# Fitting a minibinder to a PIN family toxin

How does a small protein grip a surface that is both oily and charged? The target, a PIN family toxin component of a toxin-antitoxin system from Myxococcota, poses this problem by mixing aromatic rings with arginines. Rings favor close packing away from water, while each arginine offers both a positive tip and a hydrocarbon stem.

The target sequence: MLVVLDTSVLVAAWRSRLGASFELIRLLRAGRFEIAVSVPLVVEYESALLRNMSPGQRPSHVTAFVDYLCRVAHKQDVFFLWRPVLNDPNDDMVVELAMASRASAIITHNLRDFVPAAGLGVRVLAPAQFLLHLQGR

The starting minibinder, 81 residues long: MFHLDLDFKNLAELERRLDKEVEAEAAYYKEVPSSQKEAYKEYVVKMFEHFMEEAKERYPEKEEIEALFEKAIAKFLEAIQ

A model of the two together, with the target as the first chain:
Amino acid sequence: MLVVLDTSVLVAAWRSRLGASFELIRLLRAGRFEIAVSVPLVVEYESALLRNMSPGQRPSHVTAFVDYLCRVAHKQDVFFLWRPVLNDPNDDMVVELAMASRASAIITHNLRDFVPAAGLGVRVLAPAQFLLHLQGR
Amino acid sequence: MFHLDLDFKNLAELERRLDKEVEAEAAYYKEVPSSQKEAYKEYVVKMFEHFMEEAKERYPEKEEIEALFEKAIAKFLEAIQ
Repeated sequence: MLVVLDTSVLVAAWRSRLGASFELIRLLRAGRFEIAVSVPLVVEYESALLRNMSPGQRPSHVTAFVDYLCRVAHKQDVFFLWRPVLNDPNDDMVVELAMASRASAIITHNLRDFVPAAGLGVRVLAPAQFLLHLQGR
Repeated sequence: MFHLDLDFKNLAELERRLDKEVEAEAAYYKEVPSSQKEAYKEYVVKMFEHFMEEAKERYPEKEEIEALFEKAIAKFLEAIQ
């Protein structure tokens, strides 16, 4: 199953070992699902994780993890968008990627920001909802 | 995400935490898809090295800490063969 992880998922996983987002990263490493990335999304991942480091985390930890994600992800080129624009250009690039890669869903903590994506036929799930799906529900 | 708690009271505690992480990462490695195993191995080794340098910055026992981390890396590489 191919999905797009919104940046909010990685930030949540980076800040807490106890949530659904952290568990999703473990399942990704186990090959239980696949992710798509684009160049703009990878740039945003690194930028957001660097801004949201906890005490005891270092820039090298972020770089190592993002490099790993890039090596295992489906790399999708995204060239043009003429679809409706969301409130945040970073959200637009997530929707563009999901459509271009034919991902099954966008996974995000910010469901409200992605409400217009449903009108484009893109399913949007919270991390906990996706985790339940992977566990056989 | 690889994580190691560097707030330890003594070197024996550090060694126990390293051994626990080696076991966890080796178990995860076995579940990694074959085409991705090299990428994951390199990530794990790099993370042990980053935490080694951080621990050496925090504590005066630099040579002893380095030896414990090198041992942990060797155990991990051996466990995933």

Every structure and binding outcome here is a computational prediction rather than a measurement. Each round modifies the running best and is judged against it. Substitutions are always in the binder.

## The second helix and its partners

Q: Can you tell me whether Ala39Asp, Glu57Lys and Ala74Ser together improve or worsen predicted binding?

A: They worsen it greatly, so the starting design stays. Originally, Ala39 rests against the target's Tyr68 and Arg71, Glu57 forms a salt bridge with the target's Arg58, and Ala74 has no consistent contact. The variant cannot be placed reliably. Crowding a charge against a ring or facing arginine with lysine could each hurt, but this round cannot separate the substitutions.

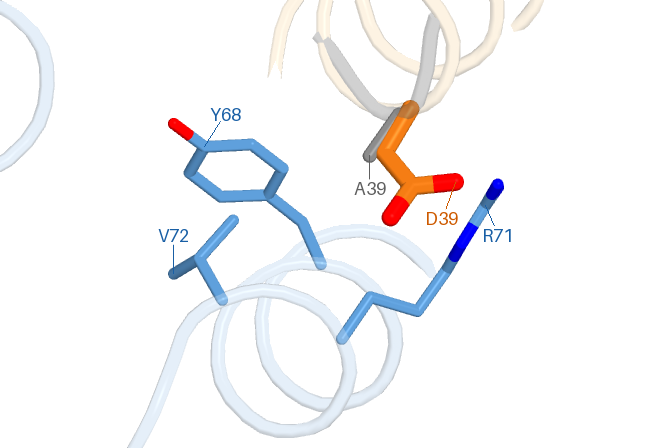
Ala39Asp, overlaid on the earlier pose near the target's Tyr68, Arg71 and Val72, with the old side chain gray, the new one orange and target residues blue. The close-ups each come from a single predicted structure, whose polar contacts are dashed; the description keeps to bonds found in a majority of the models.

Q: Tighter or looser predicted binding after Tyr40Phe?

A: Tighter, and this becomes the running best. Tyr40, in the second helix, touches the target's Arg29 and Tyr68; phenylalanine keeps only Arg29. That arginine also gains a salt bridge from the binder's Glu25 and packing from its Tyr43, while the binder's Met1 leaves the target's Phe22. Removing the hydroxyl may let the binder settle more closely around Arg29.

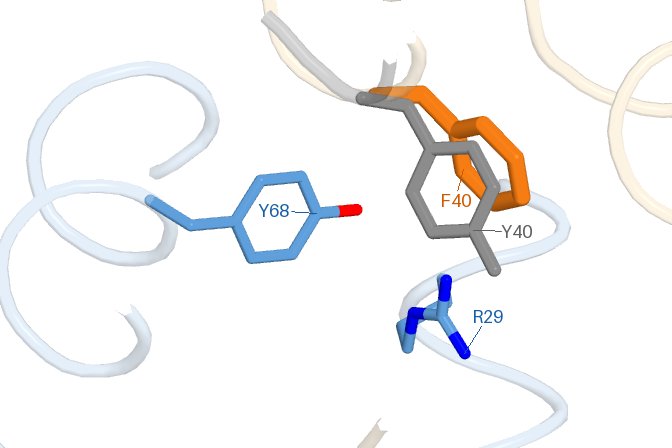
Tyr40Phe beside the target's Arg29 and Tyr68.

Q: How does Gln36Asn alter the modelled interaction with the target?

A: It leaves it essentially unaltered, and the running best stands. Both amides lie against the target's Val72, so this contact apparently tolerates a side chain one carbon shorter.

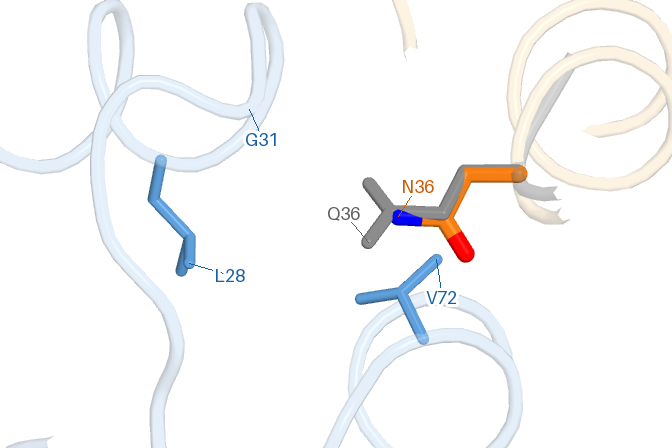
Gln36Asn near the target's Leu28, Gly31 and Val72.

## The helical face and the loops

Q: Would you keep the Glu25Lys variant or drop it?

A: Drop it; predicted binding suffers badly. Glu25, in the first helix, pairs with the target's Arg29, whereas the lysine variant has no dependable pose. Putting a positive charge beside that arginine probably turns attraction into repulsion.

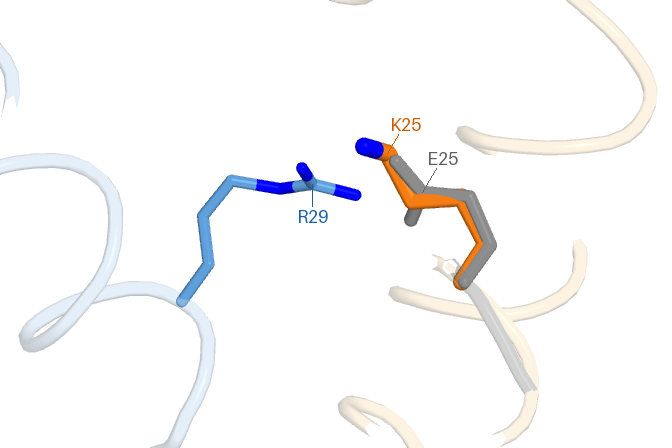
Glu25Lys, overlaid on the earlier pose beside the target's Arg29.

Q: Do Gln36Phe, Glu42Asp and Glu57Tyr together improve or worsen computed binding?

A: They worsen it sharply and are discarded. Phe36 still meets the target's Val72, and Asp42 preserves the salt bridge to the target's Arg71 while adding packing. Tyr57, however, loses the bridge to the target's Arg58. The binder's Glu54 also stops packing there, and its Tyr28 leaves the target's Arg26. Loosening around Arg58 is a plausible cause, though no substitution is tested alone.

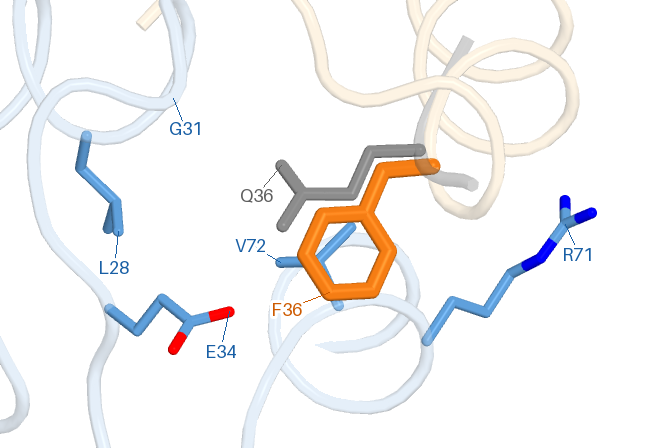
Gln36Phe among the target's Leu28, Gly31, Glu34, Arg71 and Val72.

Q: Is binding expected to be tighter or looser after Pro60Asp?

A: Neither, really, so the running best is unchanged. Neither proline nor aspartate at this binder loop position makes steady contact with the target, which probably explains the indifference.

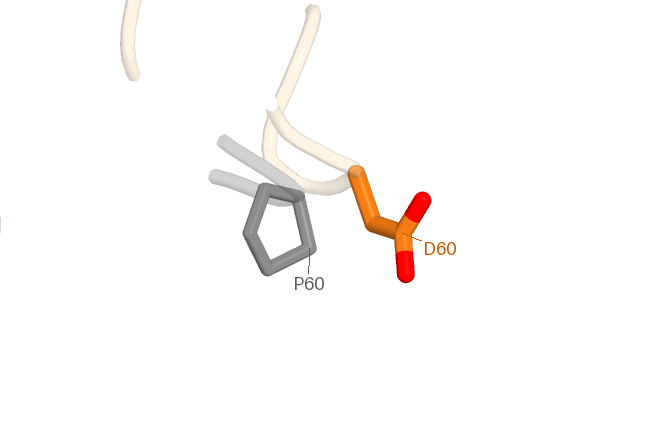
Pro60Asp, with no target residue close enough to be drawn.

Q: What do Met1Tyr, Phe40Tyr and Met47Trp do to the predicted interaction?

A: They diminish it greatly, and none is kept. In the running best, Met1 contacts the target's Ala13, Trp14 and Phe65, Phe40 its Arg29, and Met47 its His61. No convincing pose emerges afterward. Tyr40 undoes an earlier gain, and rigid rings may fit poorly where flexible methionines sat, but their shares of the loss are unknown.

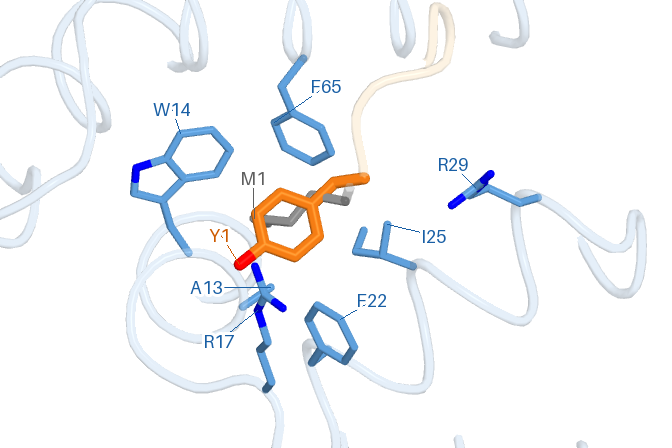
Met1Tyr near the target's Ala13, Trp14, Arg17, Phe22, Ile25, Arg29 and Phe65.

Q: Would you keep or drop a variant with Tyr28Ala, Glu31Asp and Phe40Val?

A: Drop it; modelled binding falls steeply. Tyr28 lies on the target's Arg26, but alanine only grazes the target's Ala30. Position 31 stays marginal with either acid. Val40 merely brushes the target's Arg29 and Tyr68, where phenylalanine packed on Arg29. The binder's His50 gains the target's His61, but its Ala39 loses Tyr68 and its Glu54 loses a bridge to Arg58. Shrinking two rings at once may leave the interface underfilled.

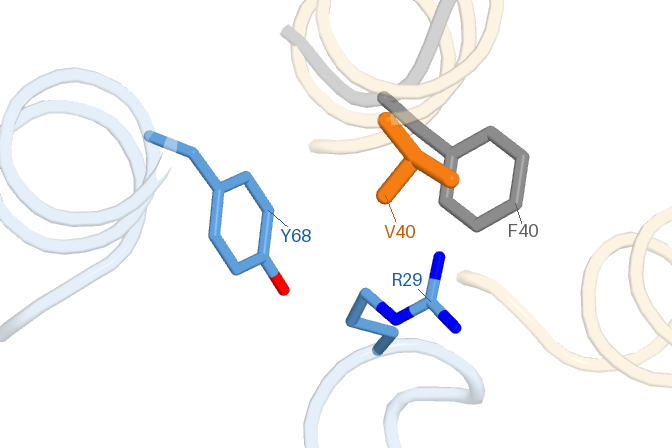
Phe40Val beside the target's Arg29 and Tyr68.

Q: Can you tell me whether Tyr43Glu improves or worsens predicted binding?

A: It worsens it severely, so tyrosine stays. From the second helix, Tyr43 spans the target's Arg29, Ala64, Phe65 and Tyr68; with glutamate, the binder finds no reliable position. Despite the nearby arginine, this patch is largely nonpolar, and glutamate probably removes a broad packing surface while bringing a charge that is costly to bury.

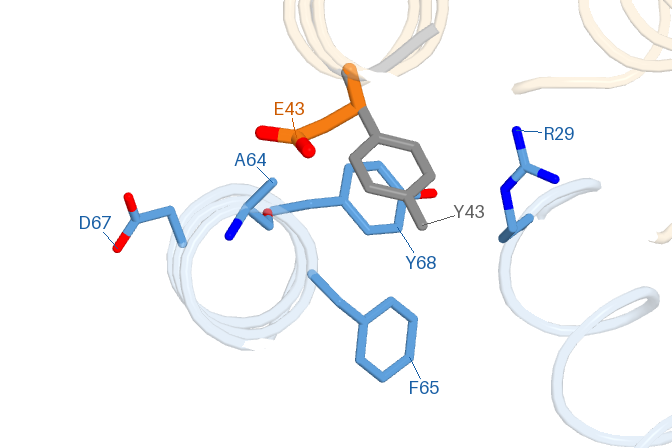
Tyr43Glu, overlaid on the earlier pose near the target's Arg29, Ala64, Phe65, Asp67 and Tyr68.

## The amino-terminal loop and the helices

Q: Tighter or looser computed binding after His3Phe, Glu42Asp and His50Ala?

A: Tighter, and all three enter the running best. His3 touches only the target's Arg17, whereas Phe3 also reaches its Trp14, Ser16 and Phe22. Asp42 retains the bridge to the target's Arg71. Ala50 keeps histidine's contact with the target's Ser60 and adds His61, while the binder's Glu54 gains the target's Gly56. A more hydrophobic ring among aromatics is an appealing explanation, but the credit belongs to the group.

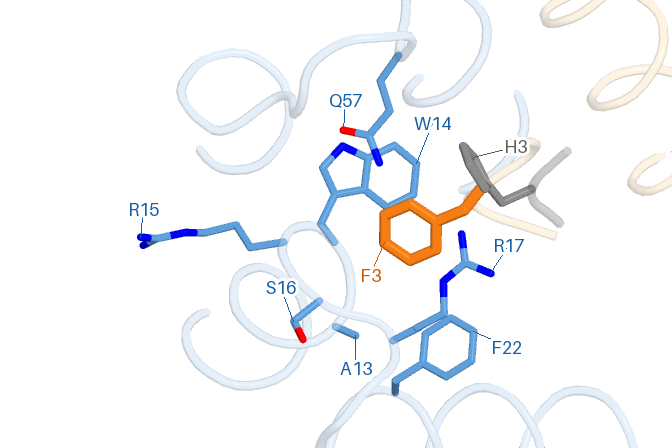
His3Phe among the target's Ala13, Trp14, Arg15, Ser16, Arg17, Phe22 and Gln57.

Q: How do Phe2Met, Tyr28Glu and Ala39Pro alter the predicted interaction?

A: They leave it about the same and are not carried forward. Phe2 nestles among the target's Ala13, Trp14, Phe22, Ile25 and Phe65, while methionine holds no steady contact. Position 28 trades packing on the target's Arg26 for a salt bridge with its Arg29. Pro39 adds the target's Val72 to alanine's contacts with Tyr68 and Arg71, and the binder's Phe3 gains a backbone hydrogen bond to the target's Arg17. Gains and losses may be cancelling.

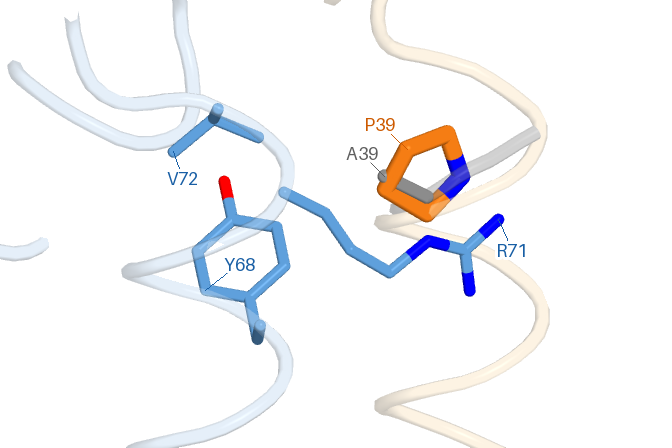
Ala39Pro near the target's Tyr68, Arg71 and Val72.

Q: Would you keep or drop Tyr28Glu on its own?

A: Keep it; predicted binding improves, giving a new running best. Glutamate again gives up tyrosine's contact with the target's Arg26 and bridges to Arg29, which loses its contacts with the binder's Glu25 and Tyr43. Position 28 may simply be the better place for Arg29's acidic partner. The result also suggests that Phe2Met and Ala39Pro together offset this benefit in the previous round.

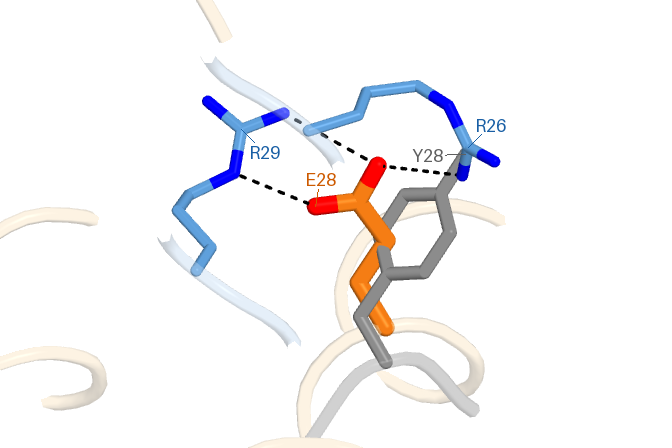
Tyr28Glu beside the target's Arg26 and Arg29.

## Around the target's Trp14, Arg58 and His61

Q: Does Phe51Leu improve or worsen modelled binding?

A: It worsens it greatly, so phenylalanine stays. Phe51, in the second helix, packs against the target's His61 and makes a backbone hydrogen bond to it; leucine keeps only the packing. The binder's Phe2 also loses the target's Phe65 and a backbone hydrogen bond to Gln57. The flat ring may therefore help seat both the helix and the terminal loop.

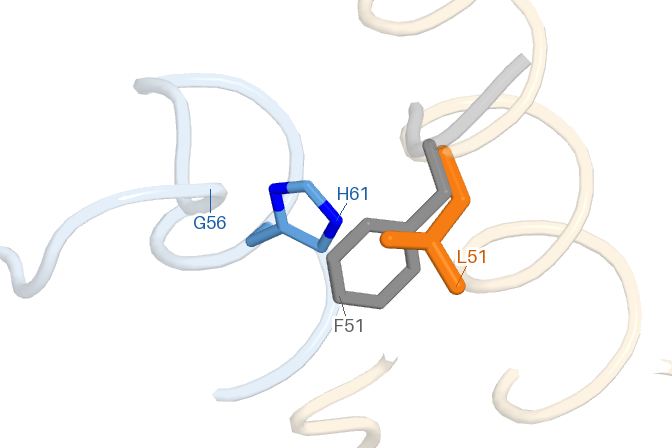
Phe51Leu near the target's Gly56 and His61.

Q: Tighter or looser predicted binding after Phe2Leu?

A: Neither, really, and the running best keeps Phe2. Leucine retains the target's Trp14 and Phe22 and the backbone hydrogen bond to Gln57, but loses Ala13, Ile25 and Phe65. The contacts alone do not explain why this costs so little; perhaps the remaining ones suffice.

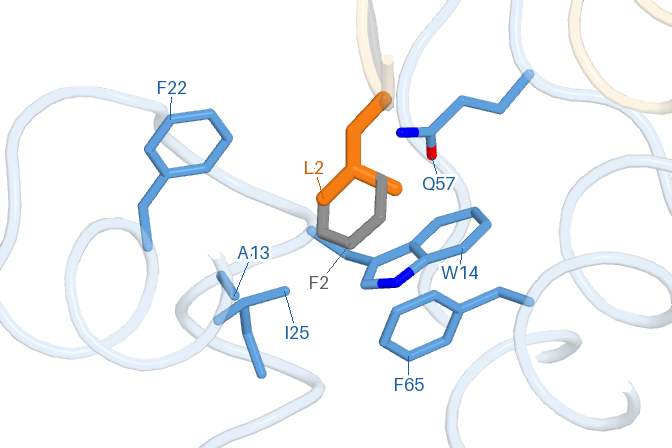
Phe2Leu among the target's Ala13, Trp14, Phe22, Ile25, Gln57 and Phe65.

Q: What do Phe3Leu, Glu53Lys and Glu57Gln do to the computed interaction?

A: They diminish it greatly and are set aside. Phe3 covers the target's Trp14, Arg15, Ser16, Arg17 and Phe22, but leucine offers only a backbone hydrogen bond to Arg17. Lys53 packs on the target's Arg58 as glutamate did, now with a like charge, and Gln57 replaces a salt bridge to that arginine with a hydrogen bond. Lost packing and poorer charge matching could both contribute.

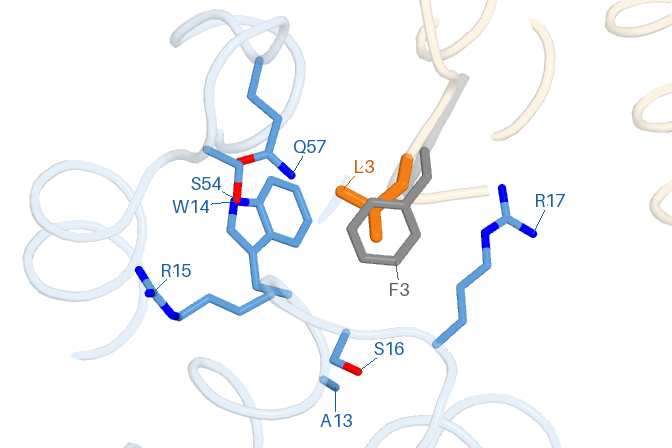
Phe3Leu near the target's Ala13, Trp14, Arg15, Ser16, Arg17, Ser54 and Gln57.

Q: Would you keep the Glu54Asn variant or drop it?

A: Drop it; predicted binding suffers. Glu54 packs on the target's Gly56 and Arg58 and forms a salt bridge with the latter. Asparagine instead hydrogen-bonds to Arg58 and the Gly56 backbone. The binder's Glu25 regains the target's Arg29, but its Phe2 loses the bond to Gln57 and its Phe3 loses Trp14. A short, neutral amide seems an incomplete replacement for the longer acid.

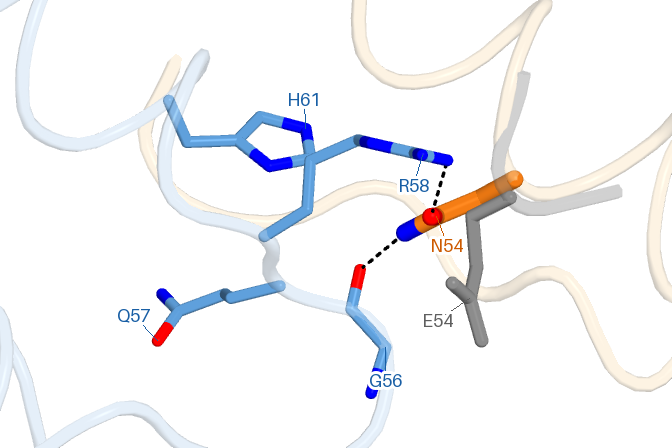
Glu54Asn near the target's Gly56, Gln57, Arg58 and His61.

## What this target wants

The best design overall carries His3Phe, Tyr28Glu, Tyr40Phe, Glu42Asp and His50Ala. It has a confidently modelled interface and is predicted to bind far better than the start.

Its sequence: MFFLDLDFKNLAELERRLDKEVEAEAAEYKEVPSSQKEAFKDYVVKMFEAFMEEAKERYPEKEEIEALFEKAIAKFLEAIQ

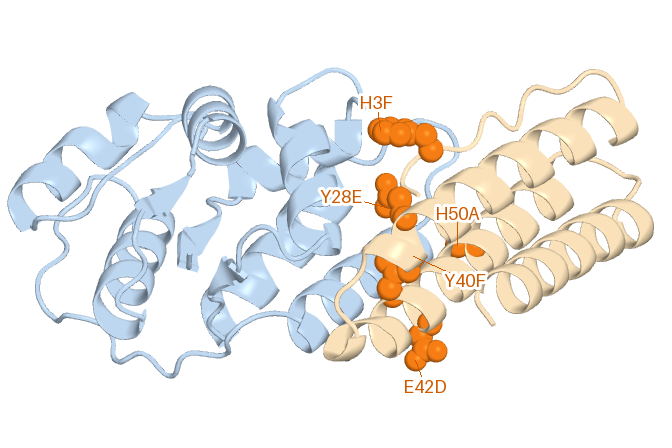
The whole final complex, with the target pale blue, the binder pale orange and side chains that differ from the start as orange spheres.

The predictions favor aromatic packing supported by well-placed acids. Single substitutions support the binder's Phe40 against the target's Arg29, Tyr43 across Ala64, Phe65 and Tyr68, and Phe51 against His61. In the binder's terminal loop, position 2 accepts phenylalanine or leucine beside the target's Trp14 and Phe22. Phe3 there and the small Ala50 also look favorable, though only on evidence from grouped substitutions.

For the target's arginines, the predictions favor the binder's Glu28 at Arg29 and Glu54 at Arg58. Glu57 at Arg58 and an acid at position 42 facing Arg71 fit the same pattern without being tested alone. The binder's positions 36 and 60 each tolerate the one change tried singly.

The predictions argue against placing lysine opposite these arginines, neutralizing the acids around Arg58, shrinking the binder's rings at 40 and 51, or replacing Tyr43 with an acid.